# Design review: a minibinder for the Chitinophaga response regulator receiver domain

The target is the response regulator receiver domain-containing protein from Chitinophaga, which may be one domain of a longer protein.

Target sequence: MVTWQRKPYNILWVDDDPFFLHWIIPQITTTCFIIQTFEDAPTALAHLKRVHPDIVLTNLVMPHMSGLEMIAAIRCQDPHIPIVVVSNRFQDEERQAAFKAGANSFLSKAGINGEAIMTGIRPYLGQ

Starting minibinder sequence: MKRITYKDPKGDMTAELYFDEEKGEKRVKFTLRSGTPMPQNIEELIKFARRVNKLYREKKGVSEKFLRYAKAFLGLSKRIFEELGDEEALKIFQ

Predicted complex (target, then binder):
């Protein structure tokens, strides 16, 4: 079913694995999203100084700066922007660390598809 | 069921071809060091291989890391299609 399109949501997606990004993003079938990707946290943070996306999606394990460090850095500047972690299978400790750093939600990459991404982020985009 | 394993010469990626008894079909499993989700069946593999090949040839808007993984993925995919005798899928690489 096609819903009436609102203004596009700007999604900033940080994941050091470009193969995952090129695999998952085509599965997100709505025209309501403008998805901009970054393969590292420092570059994403520099971008965030100039633009404010509607939501940030991020992996946790990344070279140079971890997703936890990035989340904390974002929260120093913006306590409200929705942040959803999208990460490989993880233990509760990693999930709790993400929430403590300021993440709003956590999605496992195990078996994930585009529909799961859309469902998981919809609550943070004004539903 | 017996798996056939394929390894990229540079060690960036492995692929397995096997028969999944629960689903009653041939399936694939690609493993990168990060455990990235990848195509799991032949139909998804063909679609993703076609997309990756296009991006690899055009080299527009893609990183060097993508190009490295794409080369490995396409090489392994071709070997899988050759094992399957899938002549239509092999046209991806022409």
């Amino acid at each position: 079913m096609v819903t009436w399109q609102r203004k596009p949501y700007n999604i900033l997606w940080v994941d050091d694995d470009p193969f995952f990004l090129h695999w998952i993003i085509p599965q997100i079938t709505t025209t309501c999203f403008i998805i901009q990707t970054f393969e590292d946290a420092p570059t994403a943070l520099a971008h965030l100084k100039r633009v404010h996306p509607d939501i940030v999606l991020t992996n946790l394990v990344m070279p140079h700066m971890s997703g936890l460090e990035m989340i904390a850095a974002i929260r120093c500047q913006d306590p409200h922007i929705p942040i959803v972690v999208v990460s490989n299978r993880f233990q509760d400790e990693e999930r709790q660390a993400a929430f403590k750093a300021g993440a709003n939600s956590f999605l496992s990459k195990a078996g994930i598809n585009g529909e799961a991404i859309m469902t998981g982020i919809r609550p943070y985009l004004g539903q | 069921m017996k798996r056939i394993t394929y390894k990229d010469p540079k060690g960036d990626m492995t692929a397995e071809l096997y028969f999944d008894e629960e689903k009653g079909e041939k399936r694939v499993k690609f493993t990168l060091r990060s455990g990235t989700p990848m195509p799991q069946n032949i139909e998804e593999l063909i679609k993703f291989a076609r997309r990756v090949n296009k991006l690899y040839r055009e080299k527009k808007g893609v990183s060097e890391k993508f190009l490295r993984y794409a080369k490995a993925f396409l090489g392994l995919s071709k070997r899988i299609f050759e094992e399957l005798g899938d002549e239509e899928a092999l046209k991806i690489f022409q």

Every structure and every binding effect described here is inferred by computation; none has been observed in an experiment.

## 1. E82K

The E82K mutant is predicted to bind the target about as well as the current lead, which at this point is the starting design. Glu82 lies on the binder's second helix and has no steady contact with the target. Lys82 has none either, so the charge reversal probably takes place too far from the interface to matter. Elsewhere, binder Glu44 now rests against the target's Trp23 while binder Pro37 lets go of it, a small exchange. The starting design remains the lead.

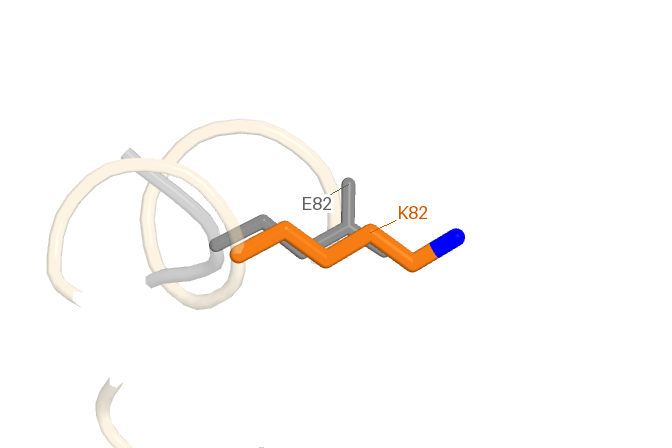
The E82K replacement, with the old side chain in gray and the new one in orange; target residues are blue in these close-ups, but none is near enough to be drawn here. In every panel, a dashed line is a polar contact in that particular model; only those that persist from model to model count as bonds in the text.

## 2. F66R

Swapping in F66R is predicted to leave a weaker binder of the target. In the current lead, Phe66 on the binder's second helix lies against the target's Pro18, Phe19 and His22. The model cannot place Arg66 with any certainty, so its new contacts are unknown. What is clear is that a greasy aromatic ring gives way to a long, charged chain, and the likely cost is the loss of that nonpolar packing. The replacement is dropped.

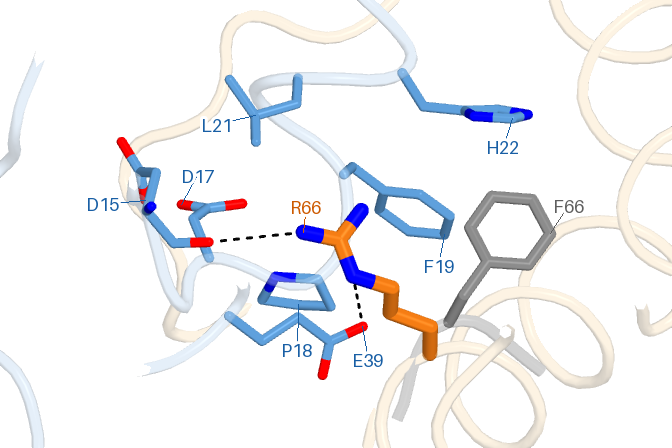
The F66R replacement, shown with target residues including Pro18, Phe19 and His22.

## 3. R51Y

With the starting design as reference, predicted affinity is maintained following R51Y. Arg51, on the binder's first helix, packs against the target's Pro26. Tyr51 keeps that contact and adds His22 of the target, through both packing and a hydrogen bond. The extra contacts bring no clear predicted gain; perhaps they only make up for what the arginine was contributing. The lead does not change.

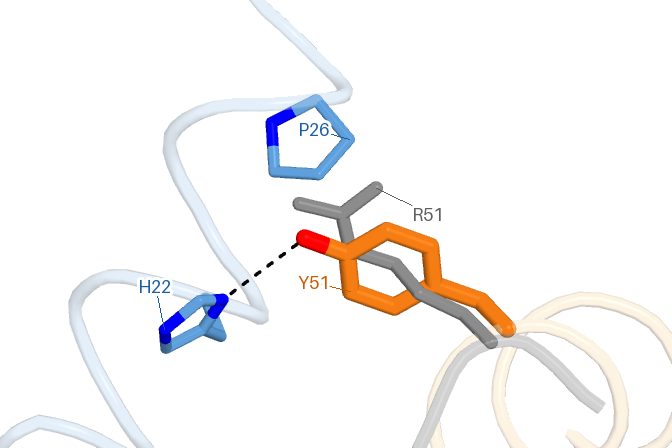
The R51Y replacement beside the target's His22 and Pro26.

## 4. Y69Q

With Y69Q in place, predicted binding to the target is stronger than for the current lead. Tyr69 sits on the binder's second helix, where its only steady partner is the target's Phe19. Gln69 still touches Phe19 and also packs on Pro18, while its side chain hydrogen-bonds to the target's Asp17 and to the backbone of Phe19. A compact polar side chain probably suits this spot because it can satisfy polar groups at the edge of a greasy patch. Y69Q is carried forward, and the lead now has Gln69.

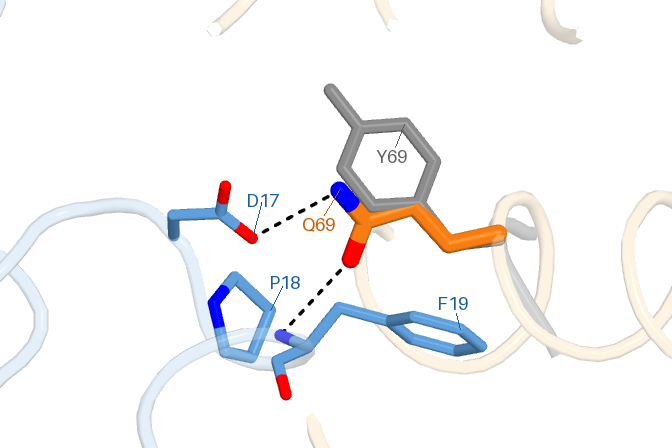
The Y69Q replacement with the target's Asp17, Pro18 and Phe19.

## 5. Q69R

When Q69R is applied to the new lead, contact with the target is expected to weaken. Arg69 forms a salt bridge with the target's Asp17 and still packs on Phe19, but the packing on Pro18 and the hydrogen bond to the backbone of Phe19 both disappear. Pairing opposite charges looks attractive on paper, yet here it probably does not repay the contacts glutamine was making. Gln69 stays.

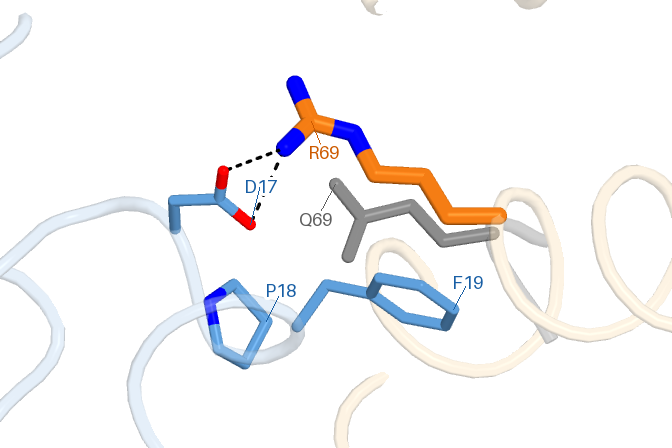
The Q69R replacement with the target's Asp17, Pro18 and Phe19.

## 6. G35M

The G35M mutant is predicted to bind the target less avidly than the current lead. Gly35 begins the binder's fourth strand, and its backbone hydrogen-bonds to the target's Asn88. Met35 keeps that bond, but the neighboring binder residue, Ser34, loses its own backbone hydrogen bond to Asn88. A bulky side chain in place of none at all may disturb this tight stretch of backbone. The glycine is retained.

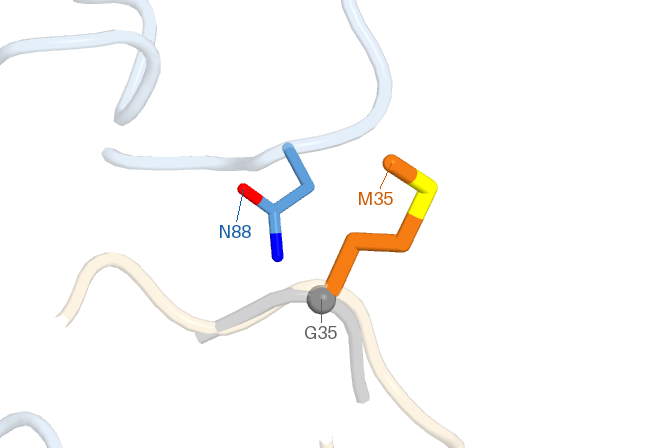
The G35M replacement near the target's Asn88.

## 7. A72V

Swapping in A72V is predicted to leave a stronger binder of the target. Residue 72 is on the binder's second helix, and neither the alanine nor the valine has a steady contact with the target. The changes appear elsewhere in the binder: Met13 now packs on the target's Phe19, and Thr36 leaves Asp17 to hydrogen-bond with Asn88 and pack on Lys109. Pro37 also loses its contact with Phe20. Any benefit must be indirect, and the contacts do not show how it arises. A72V joins Y69Q in the lead.

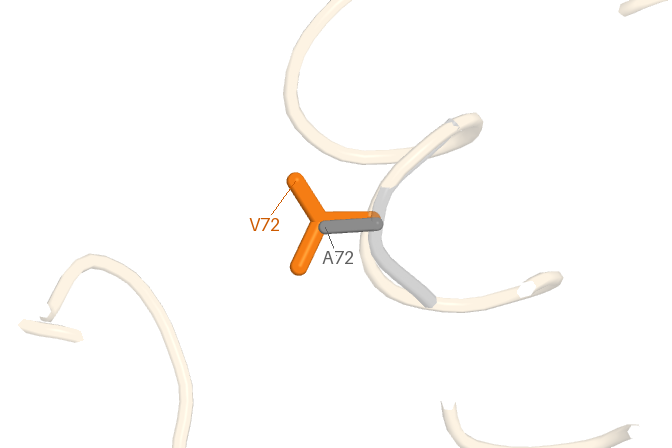
The A72V replacement, with no target residue near enough to be drawn.

## 8. M13H

Following M13H, predicted affinity decreases greatly with the current lead as reference. Met13, on the binder's second strand, packs on the target's Phe19; His13 has no steady contact with the target. Thr36 of the binder returns to Asp17, giving up Asn88 and Lys109, and Pro37 picks up Phe20 and Trp23 while Met38 loses Trp23. The likeliest reason for the drop is that a more polar ring replaces a flexible, greasy side chain beside an aromatic residue. Met13 is kept.

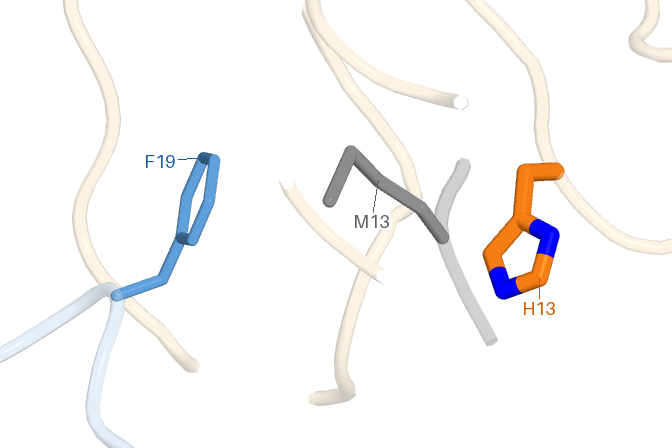
The M13H replacement beside the target's Phe19.

## 9. Q69K

With Q69K in place, predicted binding to the target is about the same as for the current lead. Lys69 makes a salt bridge with the target's Asp17 and packs on Phe19, but it gives up Gln69's packing on Pro18 and its hydrogen bond to the Phe19 backbone. These are the same listed contacts that Arg69 made, with a milder predicted result. The contacts therefore cannot separate the two, though arginine's greater bulk may play a part, as may the different background, since A72V is now present. Gln69 remains.

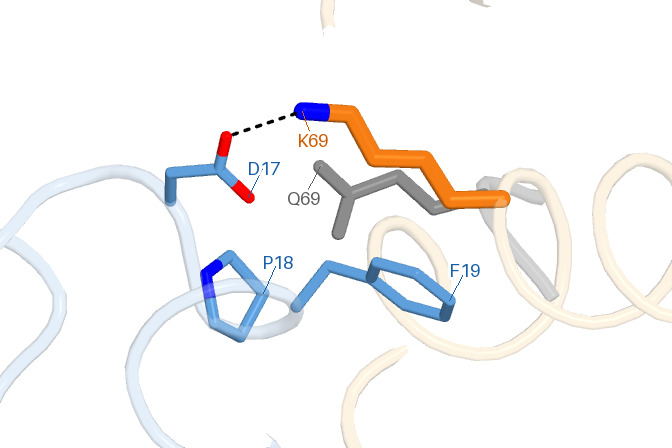
The Q69K replacement with the target's Asp17, Pro18 and Phe19.

## 10. K65L

When K65L is applied, contact with the target is expected to weaken severely. Lys65, on the binder's second helix, forms a salt bridge with the target's Asp16, hydrogen-bonds to that residue's backbone and packs on Pro18. Leu65 keeps only the Pro18 packing. Losing the positive charge opposite an aspartate is the probable main cost, although binder Met13 also loses Phe19, and Thr36 swaps Asn88 and Lys109 for Asp17. The lysine stays in the lead.

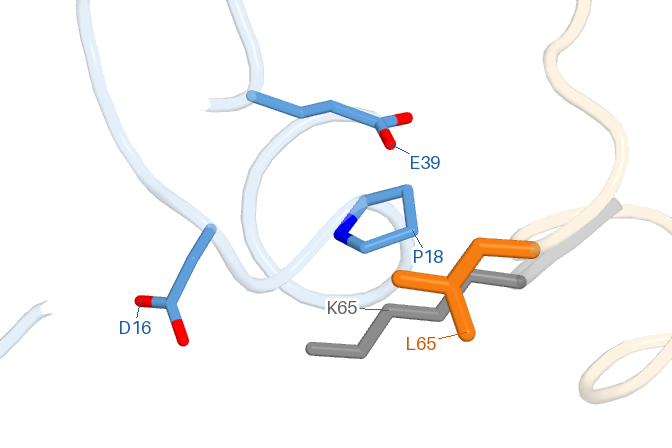
The K65L replacement with the target's Asp16, Pro18 and Glu39.

## 11. F48M

The F48M mutant is predicted to bind the target far less avidly than the current lead. Phe48, on the binder's first helix, packs on the target's Phe19, His22 and Trp23. Met48 still reaches Phe19 and Trp23 but loses His22, and the hydrogen bond between binder Thr36 and Asn88 goes as well. Methionine is greasy too, so the aromatic ring itself is probably what this cluster of target rings favors. Phe48 is kept.

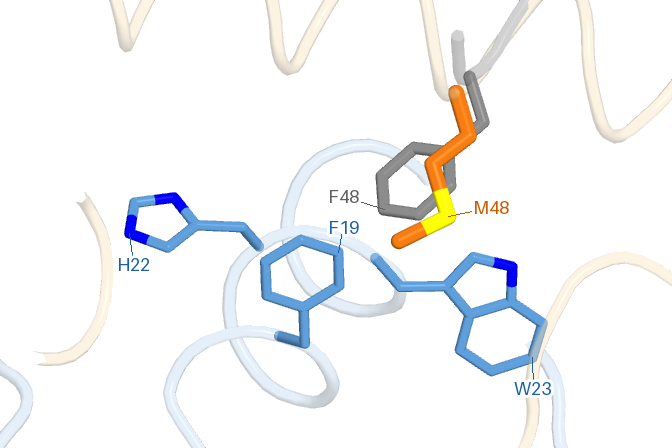
The F48M replacement with the target's Phe19, His22 and Trp23.

## 12. Q40M

Swapping in Q40M is predicted to leave a far stronger binder of the target. Gln40, at the binder's fourth strand, makes only a marginal contact with the target's Gly111. Met40 packs on Trp23 instead. Binder Pro37 also gains packing on Lys109, while Gln69 loses Pro18. Exchanging a polar side chain for a greasy one beside a tryptophan probably accounts for much of the gain. Q40M is carried forward, so the lead now has Y69Q/A72V/Q40M.

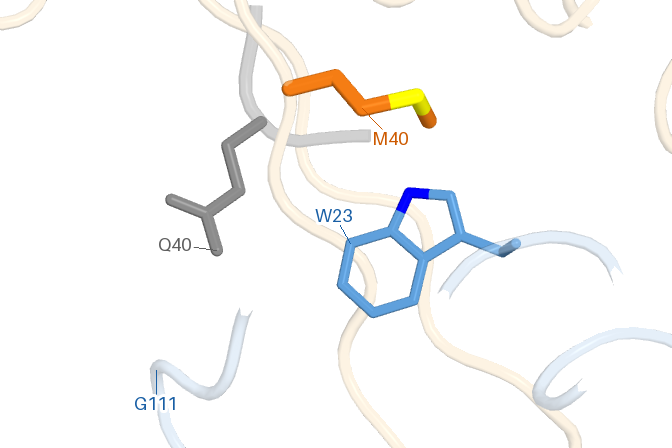
The Q40M replacement with the target's Trp23 and Gly111.

## 13. V62M

With the current lead as reference, predicted affinity is maintained following V62M. Val62 lies in a loop of the binder and has only a glancing contact with the target's His22. Met62 is longer, but its contact is no firmer. Extra greasy length probably adds little where the side chain finds nothing to settle against. Val62 remains.

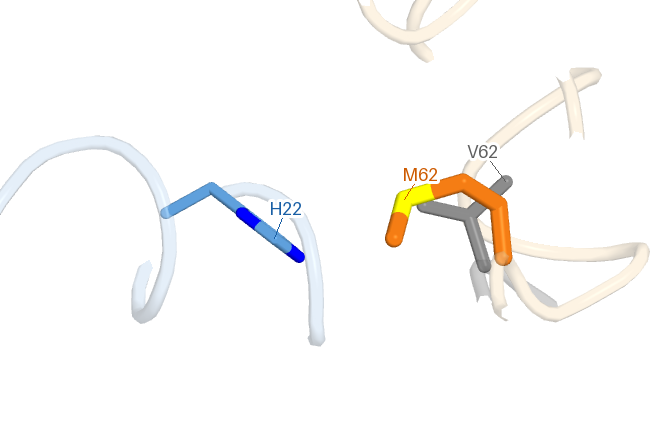
The V62M replacement near the target's His22.

## 14. V52A

With V52A in place, predicted binding to the target is about the same as for the current lead. Val52, on the binder's first helix, packs on the target's Phe19, and the smaller Ala52 still does so. Binder Ser34 gains a hydrogen bond to Asp17. The retained Phe19 contact is probably why trimming the side chain costs so little. The valine is left in place.

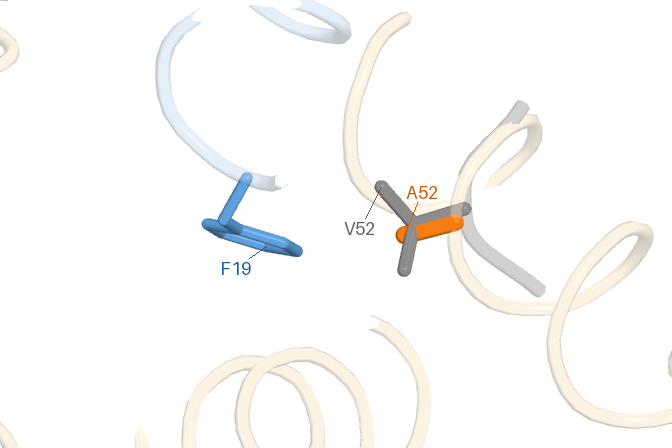
The V52A replacement beside the target's Phe19.

## 15. M38Y

When M38Y is applied, contact with the target is expected to weaken. Met38, on the binder's fourth strand, packs on the target's Phe19 and Trp23. Tyr38 holds both, adds Phe20, and hydrogen-bonds to Asp17 and to the backbone of Phe20. Meanwhile binder Leu32 loses Phe20, and Thr36 loses both Phe20 and Lys109. The larger ring may be displacing its neighbors, so that its own gains come at their expense. Met38 stays.

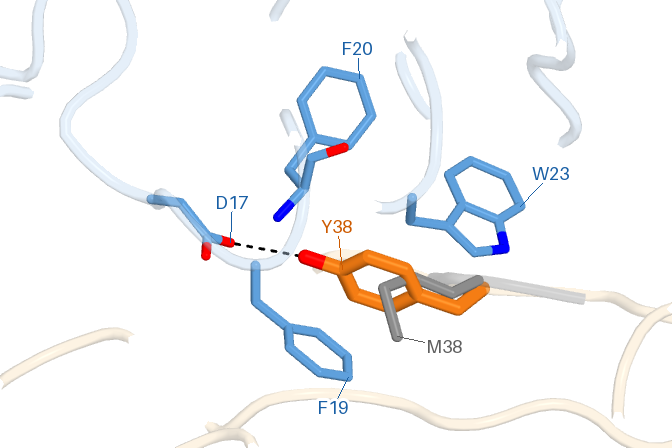
The M38Y replacement with the target's Asp17, Phe19, Phe20 and Trp23.

## 16. M38F

The M38F mutant is predicted to bind the target less avidly than the current lead. Phe38 packs on the target's Phe19 and Trp23, as Met38 does, and also on Phe20, but binder Leu32 again loses Phe20. Phenylalanine lacks tyrosine's hydroxyl, so that group cannot be the whole problem at this position; the bulk of a ring is the likelier shared cause. The methionine is retained.

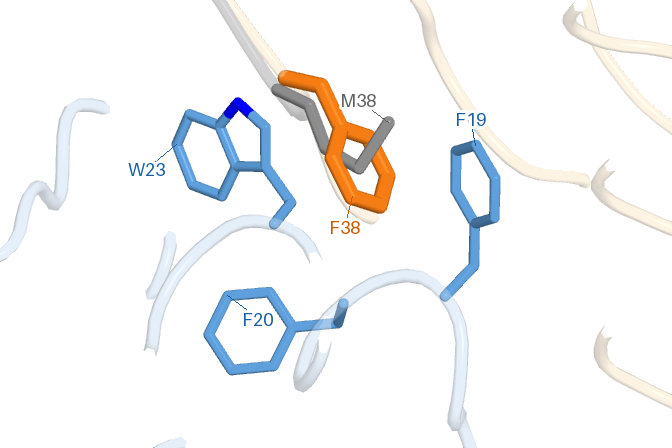
The M38F replacement with the target's Phe19, Phe20 and Trp23.

## 17. P39E

Swapping in P39E is predicted to leave an equally good binder of the target. Pro39, on the binder's fourth strand, packs on the target's Trp23. Glu39 of the binder only grazes Trp23 and Gly111. Elsewhere, binder Leu32 gains packing on Phe19 and Ser34 gains a hydrogen bond to Asp17, which may offset the lost packing. The proline remains in the lead.

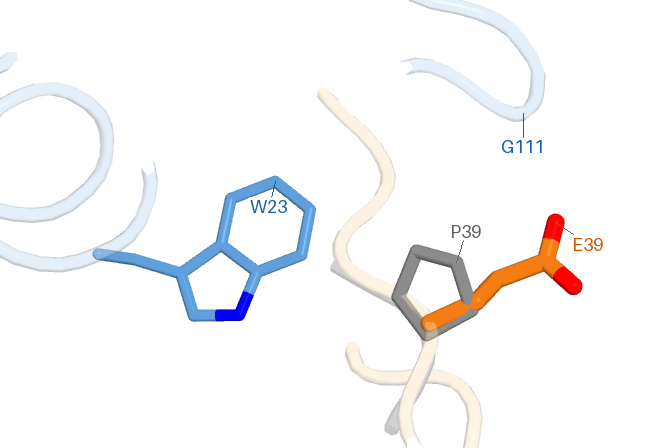
The P39E replacement with the target's Trp23 and Gly111.

## 18. A70D

Following A70D, predicted affinity decreases with the current lead as reference. Ala70, on the binder's second helix, has a slight contact with the target's Phe19, and Asp70 has much the same. The contacts alone do not explain the drop, but a negative charge beside a greasy aromatic residue is a plausible cause. Ala70 is kept.

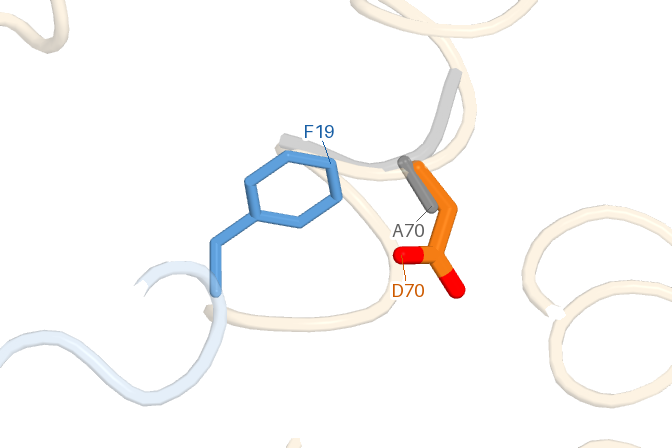
The A70D replacement near the target's Phe19.

## The resulting design

The overall best design is the starting minibinder with Y69Q/A72V/Q40M, and it is predicted to bind far more strongly than the start.

Final minibinder sequence: MKRITYKDPKGDMTAELYFDEEKGEKRVKFTLRSGTPMPMNIEELIKFARRVNKLYREKKGVSEKFLRQAKVFLGLSKRIFEELGDEEALKIFQ

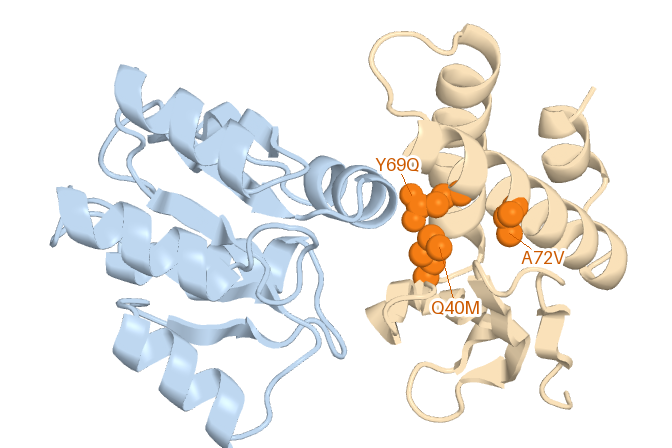
The whole final complex, with the target in pale blue, the binder in pale orange, and the side chains that differ from the start shown as orange spheres.

## What this target wants from a binder

The predictions favor a greasy surface built around the target's Phe19 and Trp23, with a few well-placed polar contacts at its edge. On the binder, Phe48 should stay aromatic, since even methionine is predicted to cost a great deal there. Phe66 looks best left greasy, although arginine is the only alternative tried. Positions 13, 38 and 40 favor methionine: histidine fares badly at 13, both aromatic replacements weaken 38, and at 40 methionine is far better than glutamine.

The polar edge is more particular. Position 65 wants a positive charge facing the target's Asp16. Position 69 favors glutamine over tyrosine; lysine looks equivalent, while arginine looks worse, so a salt bridge to Asp17 is no guarantee of improvement. Gly35 is best left without a side chain, and Ala70 without a negative charge.

Positions 39, 51, 52, 62 and 82 tolerate the replacements tried, which makes them reasonable places to accommodate other needs. Valine at 72 is favored, but it acts without touching the target, so its benefit is harder to transfer to another design. Above all, the predictions advise against putting charge or extra bulk into the greasy center, and against judging a replacement by its new contacts alone: several mutants gain contacts without any predicted gain in binding.